A minibinder against a corrinoid adenosyltransferase

A protein surface that mixes opposite charges with nonpolar groups poses a problem for any partner: covering the nonpolar parts also strips water from the charges beside them. The site considered here, on a corrinoid adenosyltransferase from an unclassified Chloroflexota bacterium, was such a surface. Its helices and adjoining loops set arginines and glutamates among aliphatic and aromatic side chains.

Target sequence: MNQTGFYTGKGDRGDTARLGGEGRLPKSDALLDTIGAMDEATCAIGVARAQAQLPALQAILPEAQRRLYRLMSHLSATPALRATYSGVTEADVAWLEGQIAQLETDLPPLREFVVPGDSLAGAALHMARATVRRAERRLVEFTELEPGIGAPNLAFVNRLSSLLFVAALREDQLAGQALTLARS

Starting binder, 72 residues: GLSPEEIAREIARQFREKYPEELDEDARIYVYRVNGEFRLIVSNFLPGKNSLYIAELKDGELVLSNPKTYLN

In silico complex, binder last:
């Protein structure tokens, strides 16, 4: 049964007894896995940004990368310091959703998955999208062990993969390519 | 009065109760605010689809509006 009611760990031994002494990854290992996945995602976005032909992405993608760095810093902080260092906020999620809407303005509706590769920049954006999806899973797992991570952090990472999907469609459109749909 | 966190938790709880057919085995539910409105995402990881709603509790009952689908 999959609900967002993941296992919630508090700071006391009762909840964390499953975190290091029962064959589960220690909280520190889960943190490092999450930070590493986010670092990889940031790098993949960088490769995509270097390829992107749509001018709007030169503003959007660095801003997304900066917010991922803020999230990584927030996760690396001790729980006490997290009260003074905000992660990704509601305003950041609103910003991201605004960018998705703006990028979608010039696209026909699409509710089908595509096979990456119709443009170089689109393919790079799809690679970045996949790394962000993996980072999201690591973040979810970490938040099950660390209850103080707020929902906007998760929402941002989740919505970022949608941004990258739409950005890839825009790059393919700019390149004049017909989409290769995943359905067979 | 319920805090924003309590409202978000109750939104998720009622969604699971009322719409179990929207949740595949690996689905995640995210509830967060954008510009004062609660948003609910049902994230089905395979095939990578998000259903997004505006969510609110009216008289203690979940009301969803403005459904959208995003691929990711």
């Amino acid at each position: 049964m999959n609900q967002t009611g993941f296992y919630t760990g508090k700071g006391d031994r009762g909840d964390t007894a499953r975190l290091g002494g029962e064959g589960r990854l220690p909280k520190s290992d889960a943190l490092l896995d999450t930070i590493g996945a986010m670092d990889e995602a940031t790098c993949a976005i960088g490769v995509a940004r270097a390829q992107a032909q749509l001018p709007a992405l030169q503003a959007i993608l660095p801003e997304a990368q900066r917010r991922l760095y803020r999230l990584m810093s927030h996760l690396s902080a001790t729980p006490a310091l997290r009260a003074t260092y905000s992660g990704v906020t509601e305003a950041d999620v609103a910003w991201l959703e605004g960018q998705i809407a703006q990028l979608e303005t010039d696209l026909p509706p699409l509710r089908e998955f595509v096979v990456p590769g119709d443009s170089l920049a689109g393919a790079a954006l799809h690679m970045a999208r996949a790394t962000v999806r993996r980072a999201e899973r690591r973040l979810v797992e970490f938040t099950e062990l660390e209850p103080g991570i707020g929902a906007p952090n998760l929402a941002f990472v989740n919505r970022l993969s949608s941004l990258l999907f739409v950005a890839a469609l825009r790059e393919d459109q700019l390149a004049g390519q017909a989409l290769t749909l995943a359905r067979s | 009065g319920l805090s924003p966190e309590e409202i978000a938790r109750e939104i998720a709880r009622q969604f699971r109760e009322k719409y179990p057919e929207e949740l595949d085995e690996d689905a995640r539910i995210y509830v967060y605010r954008v510009n004062g409105e609660f948003r609910l995402i049902v994230s089905n990881f395979l095939p990578g689809k998000n259903s997004l709603y505006i969510a609110e509790l009216k008289d203690g009952e979940l009301v969803l509006s403005n459904p959208k689908t995003y691929l990711n």

All structures and outcomes were computed, and no experiment supports these judgments of interface quality. Each variant was made from the running best, initially the starting binder, and compared with it. Mutations always refer to the binder.

1. Arg33Glu/Val34Ala/Phe45Gly was predicted to diminish binding greatly. On the binder's first strand, Arg33 had formed a salt bridge with target Glu90, and Val34 had rested against target Val93 and Ala94. Binder Phe45, in a loop, had lain against target Arg133 and Arg137. The variant could not be placed reliably, and either the charge reversal or the lost packing may have been responsible.

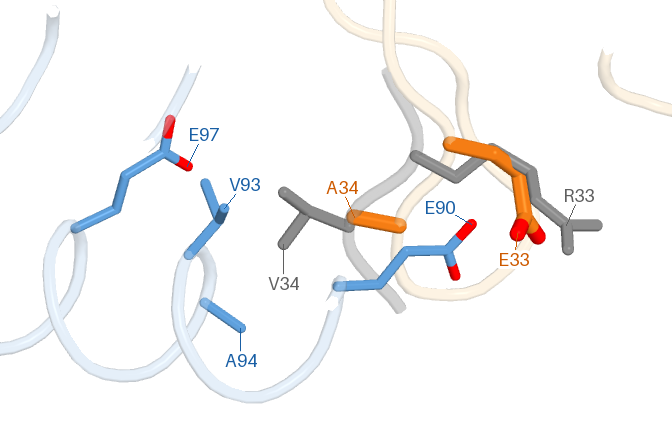
Val34Ala and Arg33Glu are overlaid on the earlier pose, with old side chains in gray, new ones in orange, and target Glu90, Val93, Ala94 and Glu97 in blue. Throughout, dashed lines are the polar contacts of just the one model drawn; the text goes by what most predictions agree on, which may be fewer bonds.

2. With Tyr30Asp/Tyr32Glu, predicted affinity was far lower. Both first-strand tyrosines had combined packing with a hydrogen bond: Tyr30 met target Leu154 and Asn158 and bonded to Glu136, while Tyr32 met target Val93 and Ala155 and bonded to Glu97. No dependable binding mode emerged. The mutations removed both rings and probably set acids opposite acids.

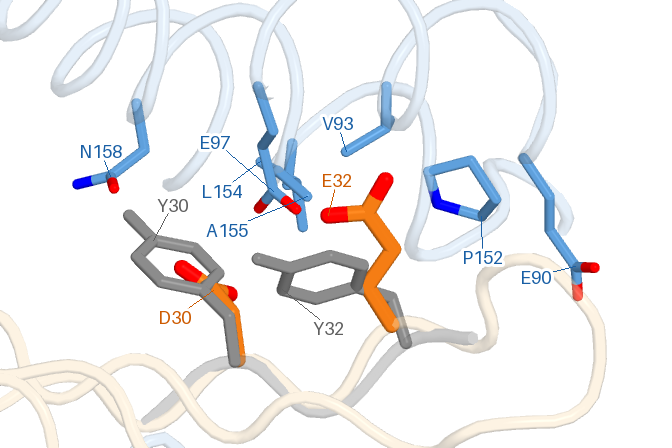
Tyr30Asp and Tyr32Glu are overlaid on the earlier pose near target Val93, Glu97, Leu154 and Asn158.

3. Val34Thr/Leu71Lys underperformed in silico. Binder Leu71, on the fifth strand, had nestled among target Arg111, Glu112, Phe113 and Phe165. A charged amine plausibly suited the two phenylalanines poorly, but the variant's placement was uncertain, and threonine also added polarity where valine had touched target Val93 and Ala94.

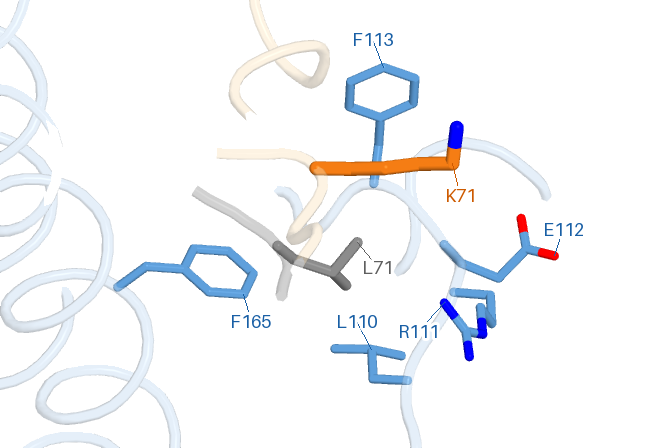
Leu71Lys is shown with target Arg111, Glu112, Phe113 and Phe165.

4. The predicted effect of Ala27Gln/Ile29Tyr/Leu71Val was neutral. Binder Val71 kept the leucine's partners, and positions 27 and 29, which had only grazed the target, formed backbone hydrogen bonds with its Gly11 and Gly9, respectively. A smaller aliphatic side chain thus seemed tolerable at 71, although the added bonds could have masked a cost. The starting design remained the running best.

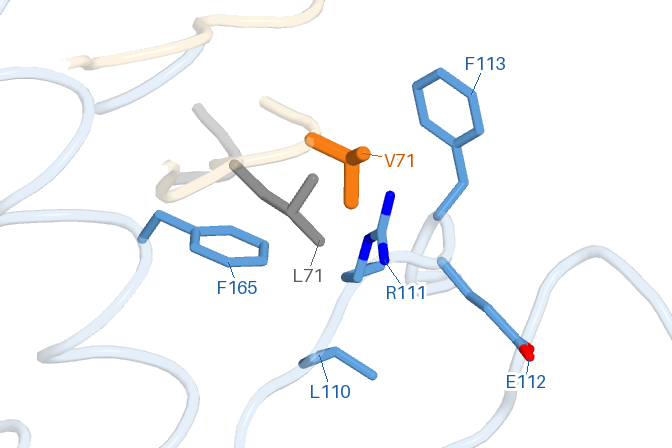
Leu71Val is shown with target Leu110 through Phe113 and Phe165.

5. Arg28Lys/Ser43Asn/Tyr70Arg made the modelled interaction much weaker. Binder Arg28 had touched target Val140, binder Ser43 had hydrogen-bonded to target Asn158, and binder Tyr70 had leaned on target Ile100 and Arg159. No convincing complex was found. Repulsion between the new arginine and target Arg159 was one possible cause, and crowding at position 43 another.

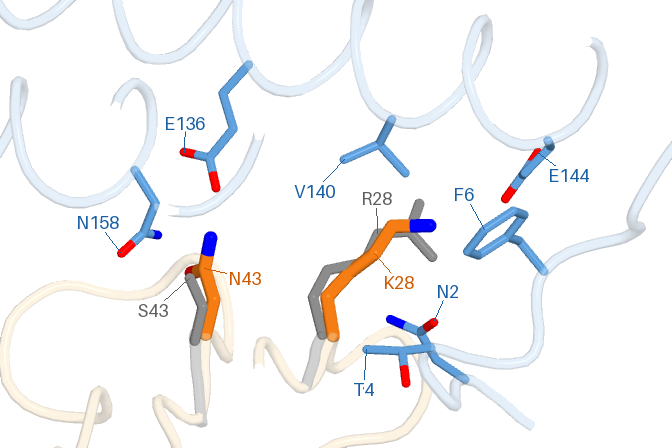
Arg28Lys and Ser43Asn are overlaid on the earlier pose near target Glu136, Val140 and Asn158.

6. Tyr70Leu had a strongly negative predicted effect. This mutation alone left the binder without a well-defined position on the target. Hydrophobicity was apparently insufficient beside target Ile100 and Arg159, where the reach, flat face or hydroxyl of tyrosine may have mattered.

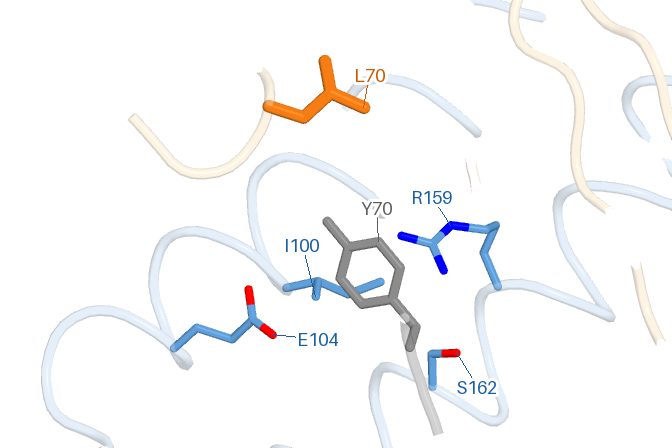
Tyr70Leu is overlaid on the earlier pose near target Ile100, Glu104, Arg159 and Ser162.

7. Arg16Thr left predicted affinity essentially unchanged. The arginine, on the binder's first helix, had touched target Thr4, whereas threonine found no lasting partner. That peripheral contact appeared dispensable, and the mutation was not retained.

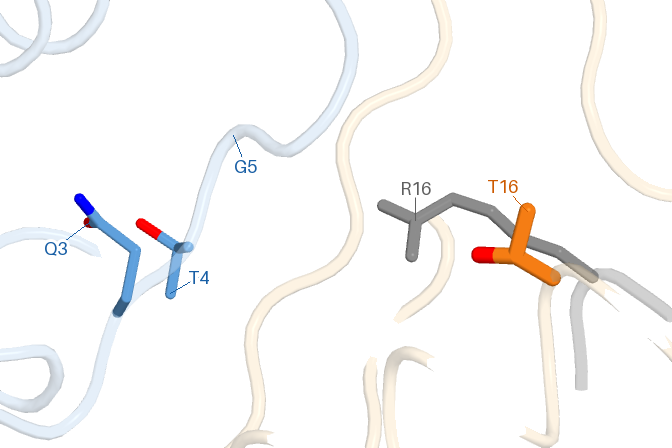
Arg16Thr is shown with target Gln3, Thr4 and Gly5.

8. Ile41Glu/Leu71Val was predicted to diminish binding. On the binder's second strand, position 41 exchanged packing against target Arg159 for a salt bridge with it, while binder Val71 still met target Phe113 and Phe165. Since valine had been tolerated in variant 4, the glutamate was the likelier cause. Its ion pair may not have repaid the cost of dehydrating a carboxylate.

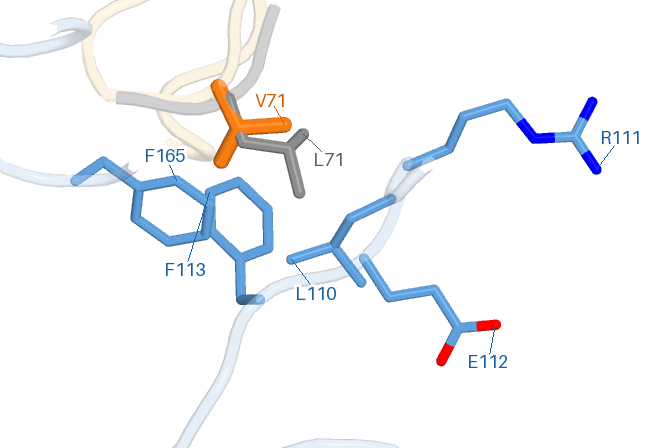
Leu71Val is drawn beside target Arg111, Phe113 and Phe165.

9. Leu52Phe outperformed the running best in silico. The leucine, on the binder's third strand, had scarcely reached target Glu97, whereas phenylalanine lay against both Glu97 and Arg159, probably covering their side chains better. Binder Ser43 also gained a hydrogen bond to target Arg133, although binder Tyr70 lost contact with target Ile100. This variant became the running best.

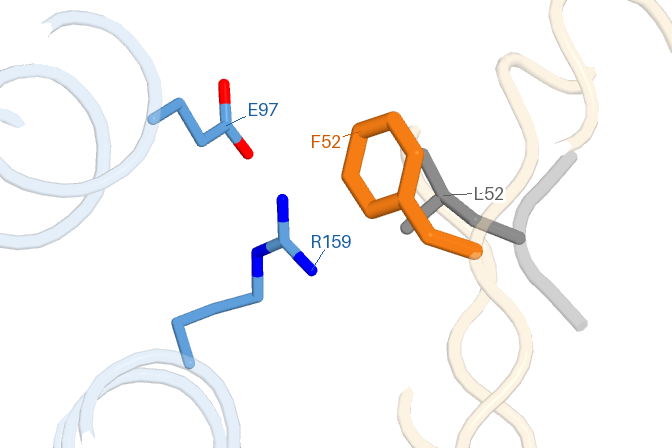
Leu52Phe is shown with target Glu97 and Arg159.

10. Arg28Gln/Asn50Ser was predicted to boost binding. In the running best, binder Arg28 had sat near the like charge of target Lys10. Neutral glutamine packed against that lysine and kept contact with target Val140, plausibly relieving repulsion. Binder Ser50 preserved the asparagine's hydrogen bond to target Asn158 but not those to Arg133 and Ser161, and binder Tyr70 regained target Ile100. Both mutations were carried forward, their separate contributions unknown.

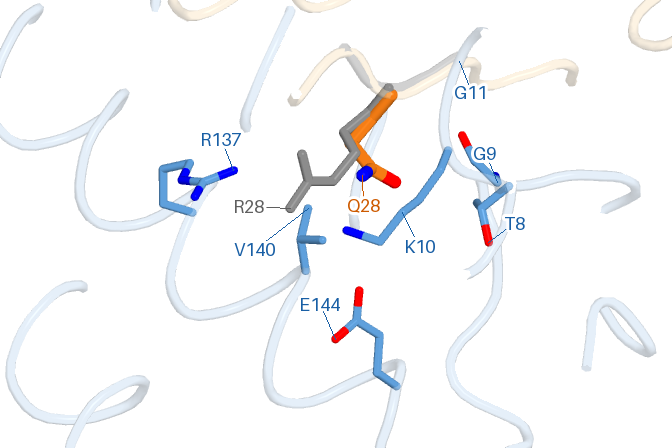
Arg28Gln is shown with target Lys10, Arg137, Val140 and Glu144.

11. After Pro4Ala/Tyr30Val/Phe52Met, the modelled interaction became much weaker. Binder Val30 reached only target Leu154, losing the hydrogen bond to Glu136, and binder Met52 merely brushed target Glu97 and Arg159. Binder position 4 had no stable contact before or after, so reduced packing at 30 and 52 was the more likely explanation.

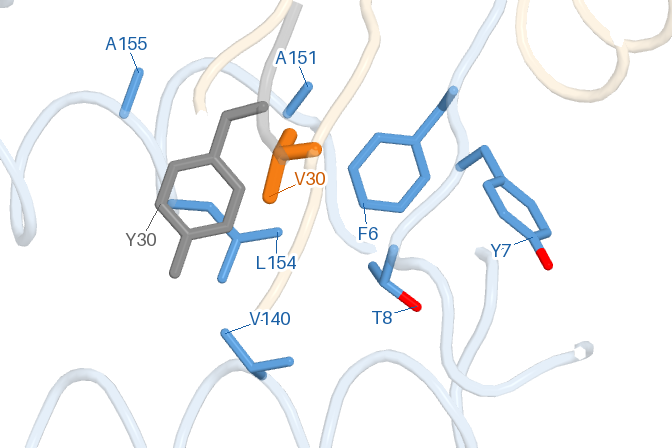
Tyr30Val is shown with target Thr8, Val140, Leu154 and Ala155.

12. Arg9Glu performed on a par with the running best in silico. This helix position lost its contact with target Tyr7 and acquired no steady replacement. As in variant 7, an arginine touching the target's N-terminal segment seemed to contribute little. The running best was unchanged.

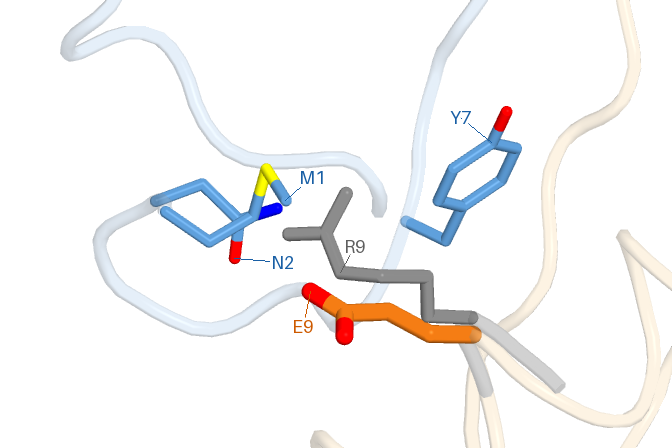
Arg9Glu is shown with target Met1, Asn2 and Tyr7.

13. For Glu25Tyr/Tyr30Arg, predicted affinity was far lower. Binder loop position 25 lost its salt bridge to target Arg13, and the binder docked differently. Its Arg30 paired with target Asp33 and Glu141, close to the like charge of Arg138. The new ion pairs apparently did not compensate for the original contacts.

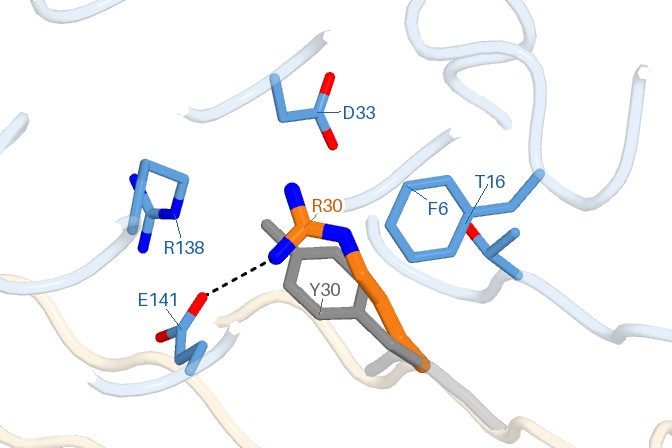
Tyr30Arg is shown near target Asp33, Arg138 and Glu141, with the old binder overlaid on the new pose.

14. Tyr30Ile/Leu71Tyr underperformed by a wide margin in silico. Binder Ile30 made only glancing contacts, and nearby Tyr32 lost its hydrogen bond to target Glu97. Binder Tyr71 still met target Phe113 and Phe165. This pattern pointed toward position 30, although a penalty for the larger residue at 71 could not be excluded.

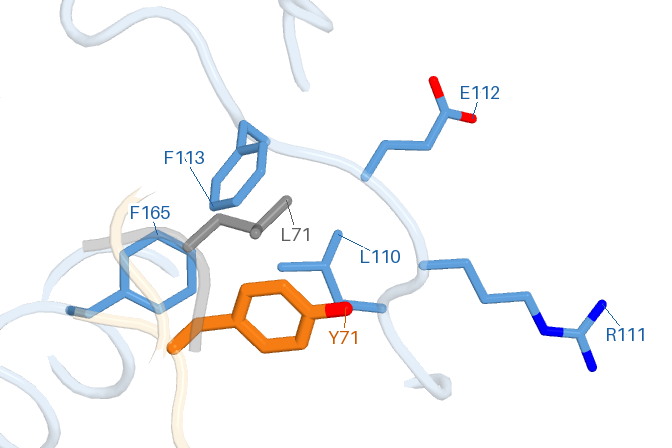
Leu71Tyr is shown with target Arg111, Glu112, Phe113 and Phe165.

15. The predicted effect of Lys68Tyr was strongly negative. The lysine, on the binder's fifth strand, had hardly met target Glu104, and tyrosine formed a hydrogen bond with it. Elsewhere, binder Ala8, Gln28 and Arg39 lost packing against target Phe6, Lys10 and Glu97, respectively. These contacts did not readily explain so large a decline.

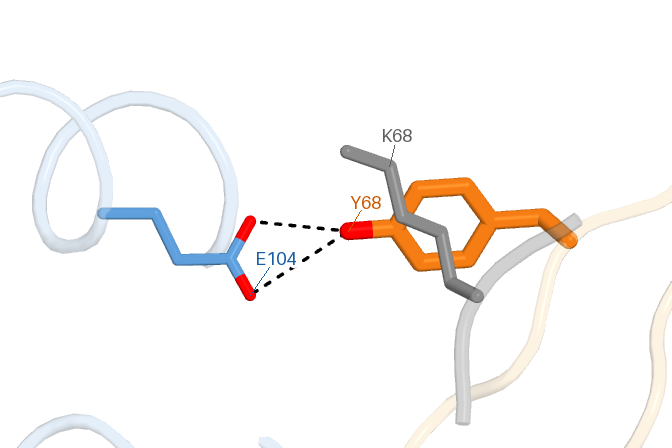
Lys68Tyr is shown with target Glu104.

16. Ala12Met/Leu71Glu was predicted to diminish binding sharply. Binder Ala12 had rested on target Tyr7, and binder Leu71 on target Arg111, Glu112 and Phe113. As in variant 3, a charge at 71 coincided with an unreliable binding geometry, suggesting a preference for nonpolar character. The bulkier methionine may also have contributed.

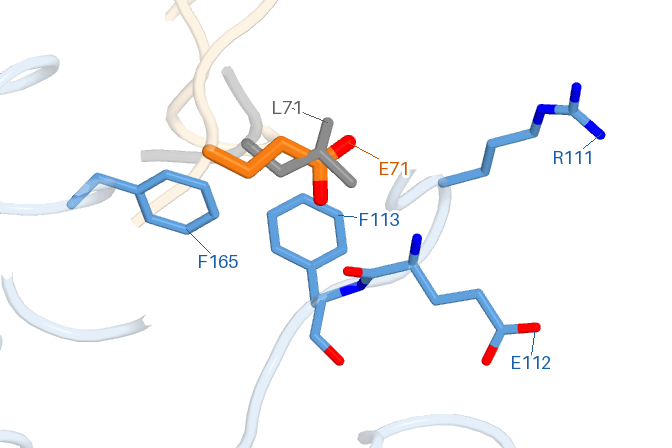
Leu71Glu is overlaid on the earlier pose near target Arg111, Glu112, Phe113 and Phe165.

17. With Arg9Glu/Val34Ala/Phe52Asp, predicted affinity was higher. Binder Asp52 replaced aromatic packing with a salt bridge to target Arg159, despite the nearby negative charge of target Glu97. The binder shifted, bringing its Ala34 from target Ala94 to Glu90 and its Tyr32 against target Glu90 and Ala151, while helix positions 9, 12 and 16 lost contact with target Tyr7. Arg9Glu alone had been neutral, so the ion pair or the repacking may have supplied the gain, but neither was isolated. All three mutations were kept.

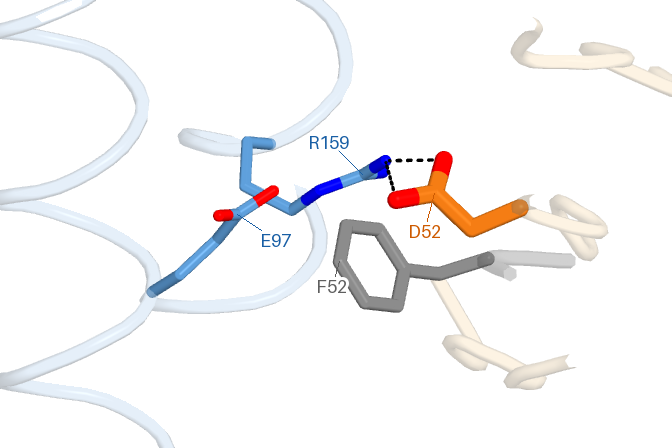
Phe52Asp is shown with target Glu97 and Arg159.

Variant 17 was the best design overall. It carried Arg9Glu/Arg28Gln/Val34Ala/Asn50Ser/Leu52Asp relative to the starting binder, which it far outperformed in silico, and its interface was predicted with confidence.

Final sequence: GLSPEEIAEEIARQFREKYPEELDEDAQIYVYRANGEFRLIVSNFLPGKSSDYIAELKDGELVLSNPKTYLN

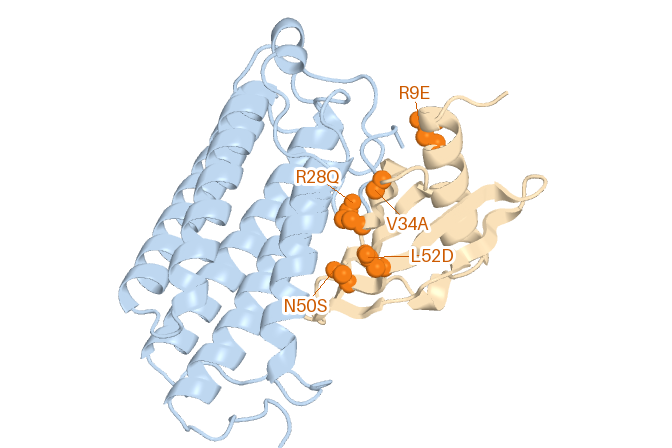
The final complex is shown with the target in pale blue, the binder in pale orange, and side chains that differ from the start as orange spheres.

Against this target, the predictions favored a binder whose strands presented tyrosines at 30, 32 and 70. Binder Tyr30 bonded to target Glu136 and covered Val140 and Leu154, binder Tyr32 lay against target Glu90, Ala151, Pro152 and Ala155, and binder Tyr70 met target Ile100 and Arg159. Every variant replacing one of them fared much worse, though only position 70 was tested alone. The models also appeared to prefer aliphatic side chains at binder positions 41 and 71, the latter facing target Phe113 and Phe165.

Around this core, the favored combination had neutral glutamine at 28, alanine at 34, serines at 43 and 50 bonding to target Asn158, and a residue at 52 that engaged target Arg159 through a ring or a carboxylate. The helix arginines at 9 and 16 seemed expendable. The predictions argued against replacing the three tyrosines, placing tyrosine at 68, or introducing charge at 41 or 71, and a new hydrogen bond or salt bridge was not in itself a sign of higher predicted affinity.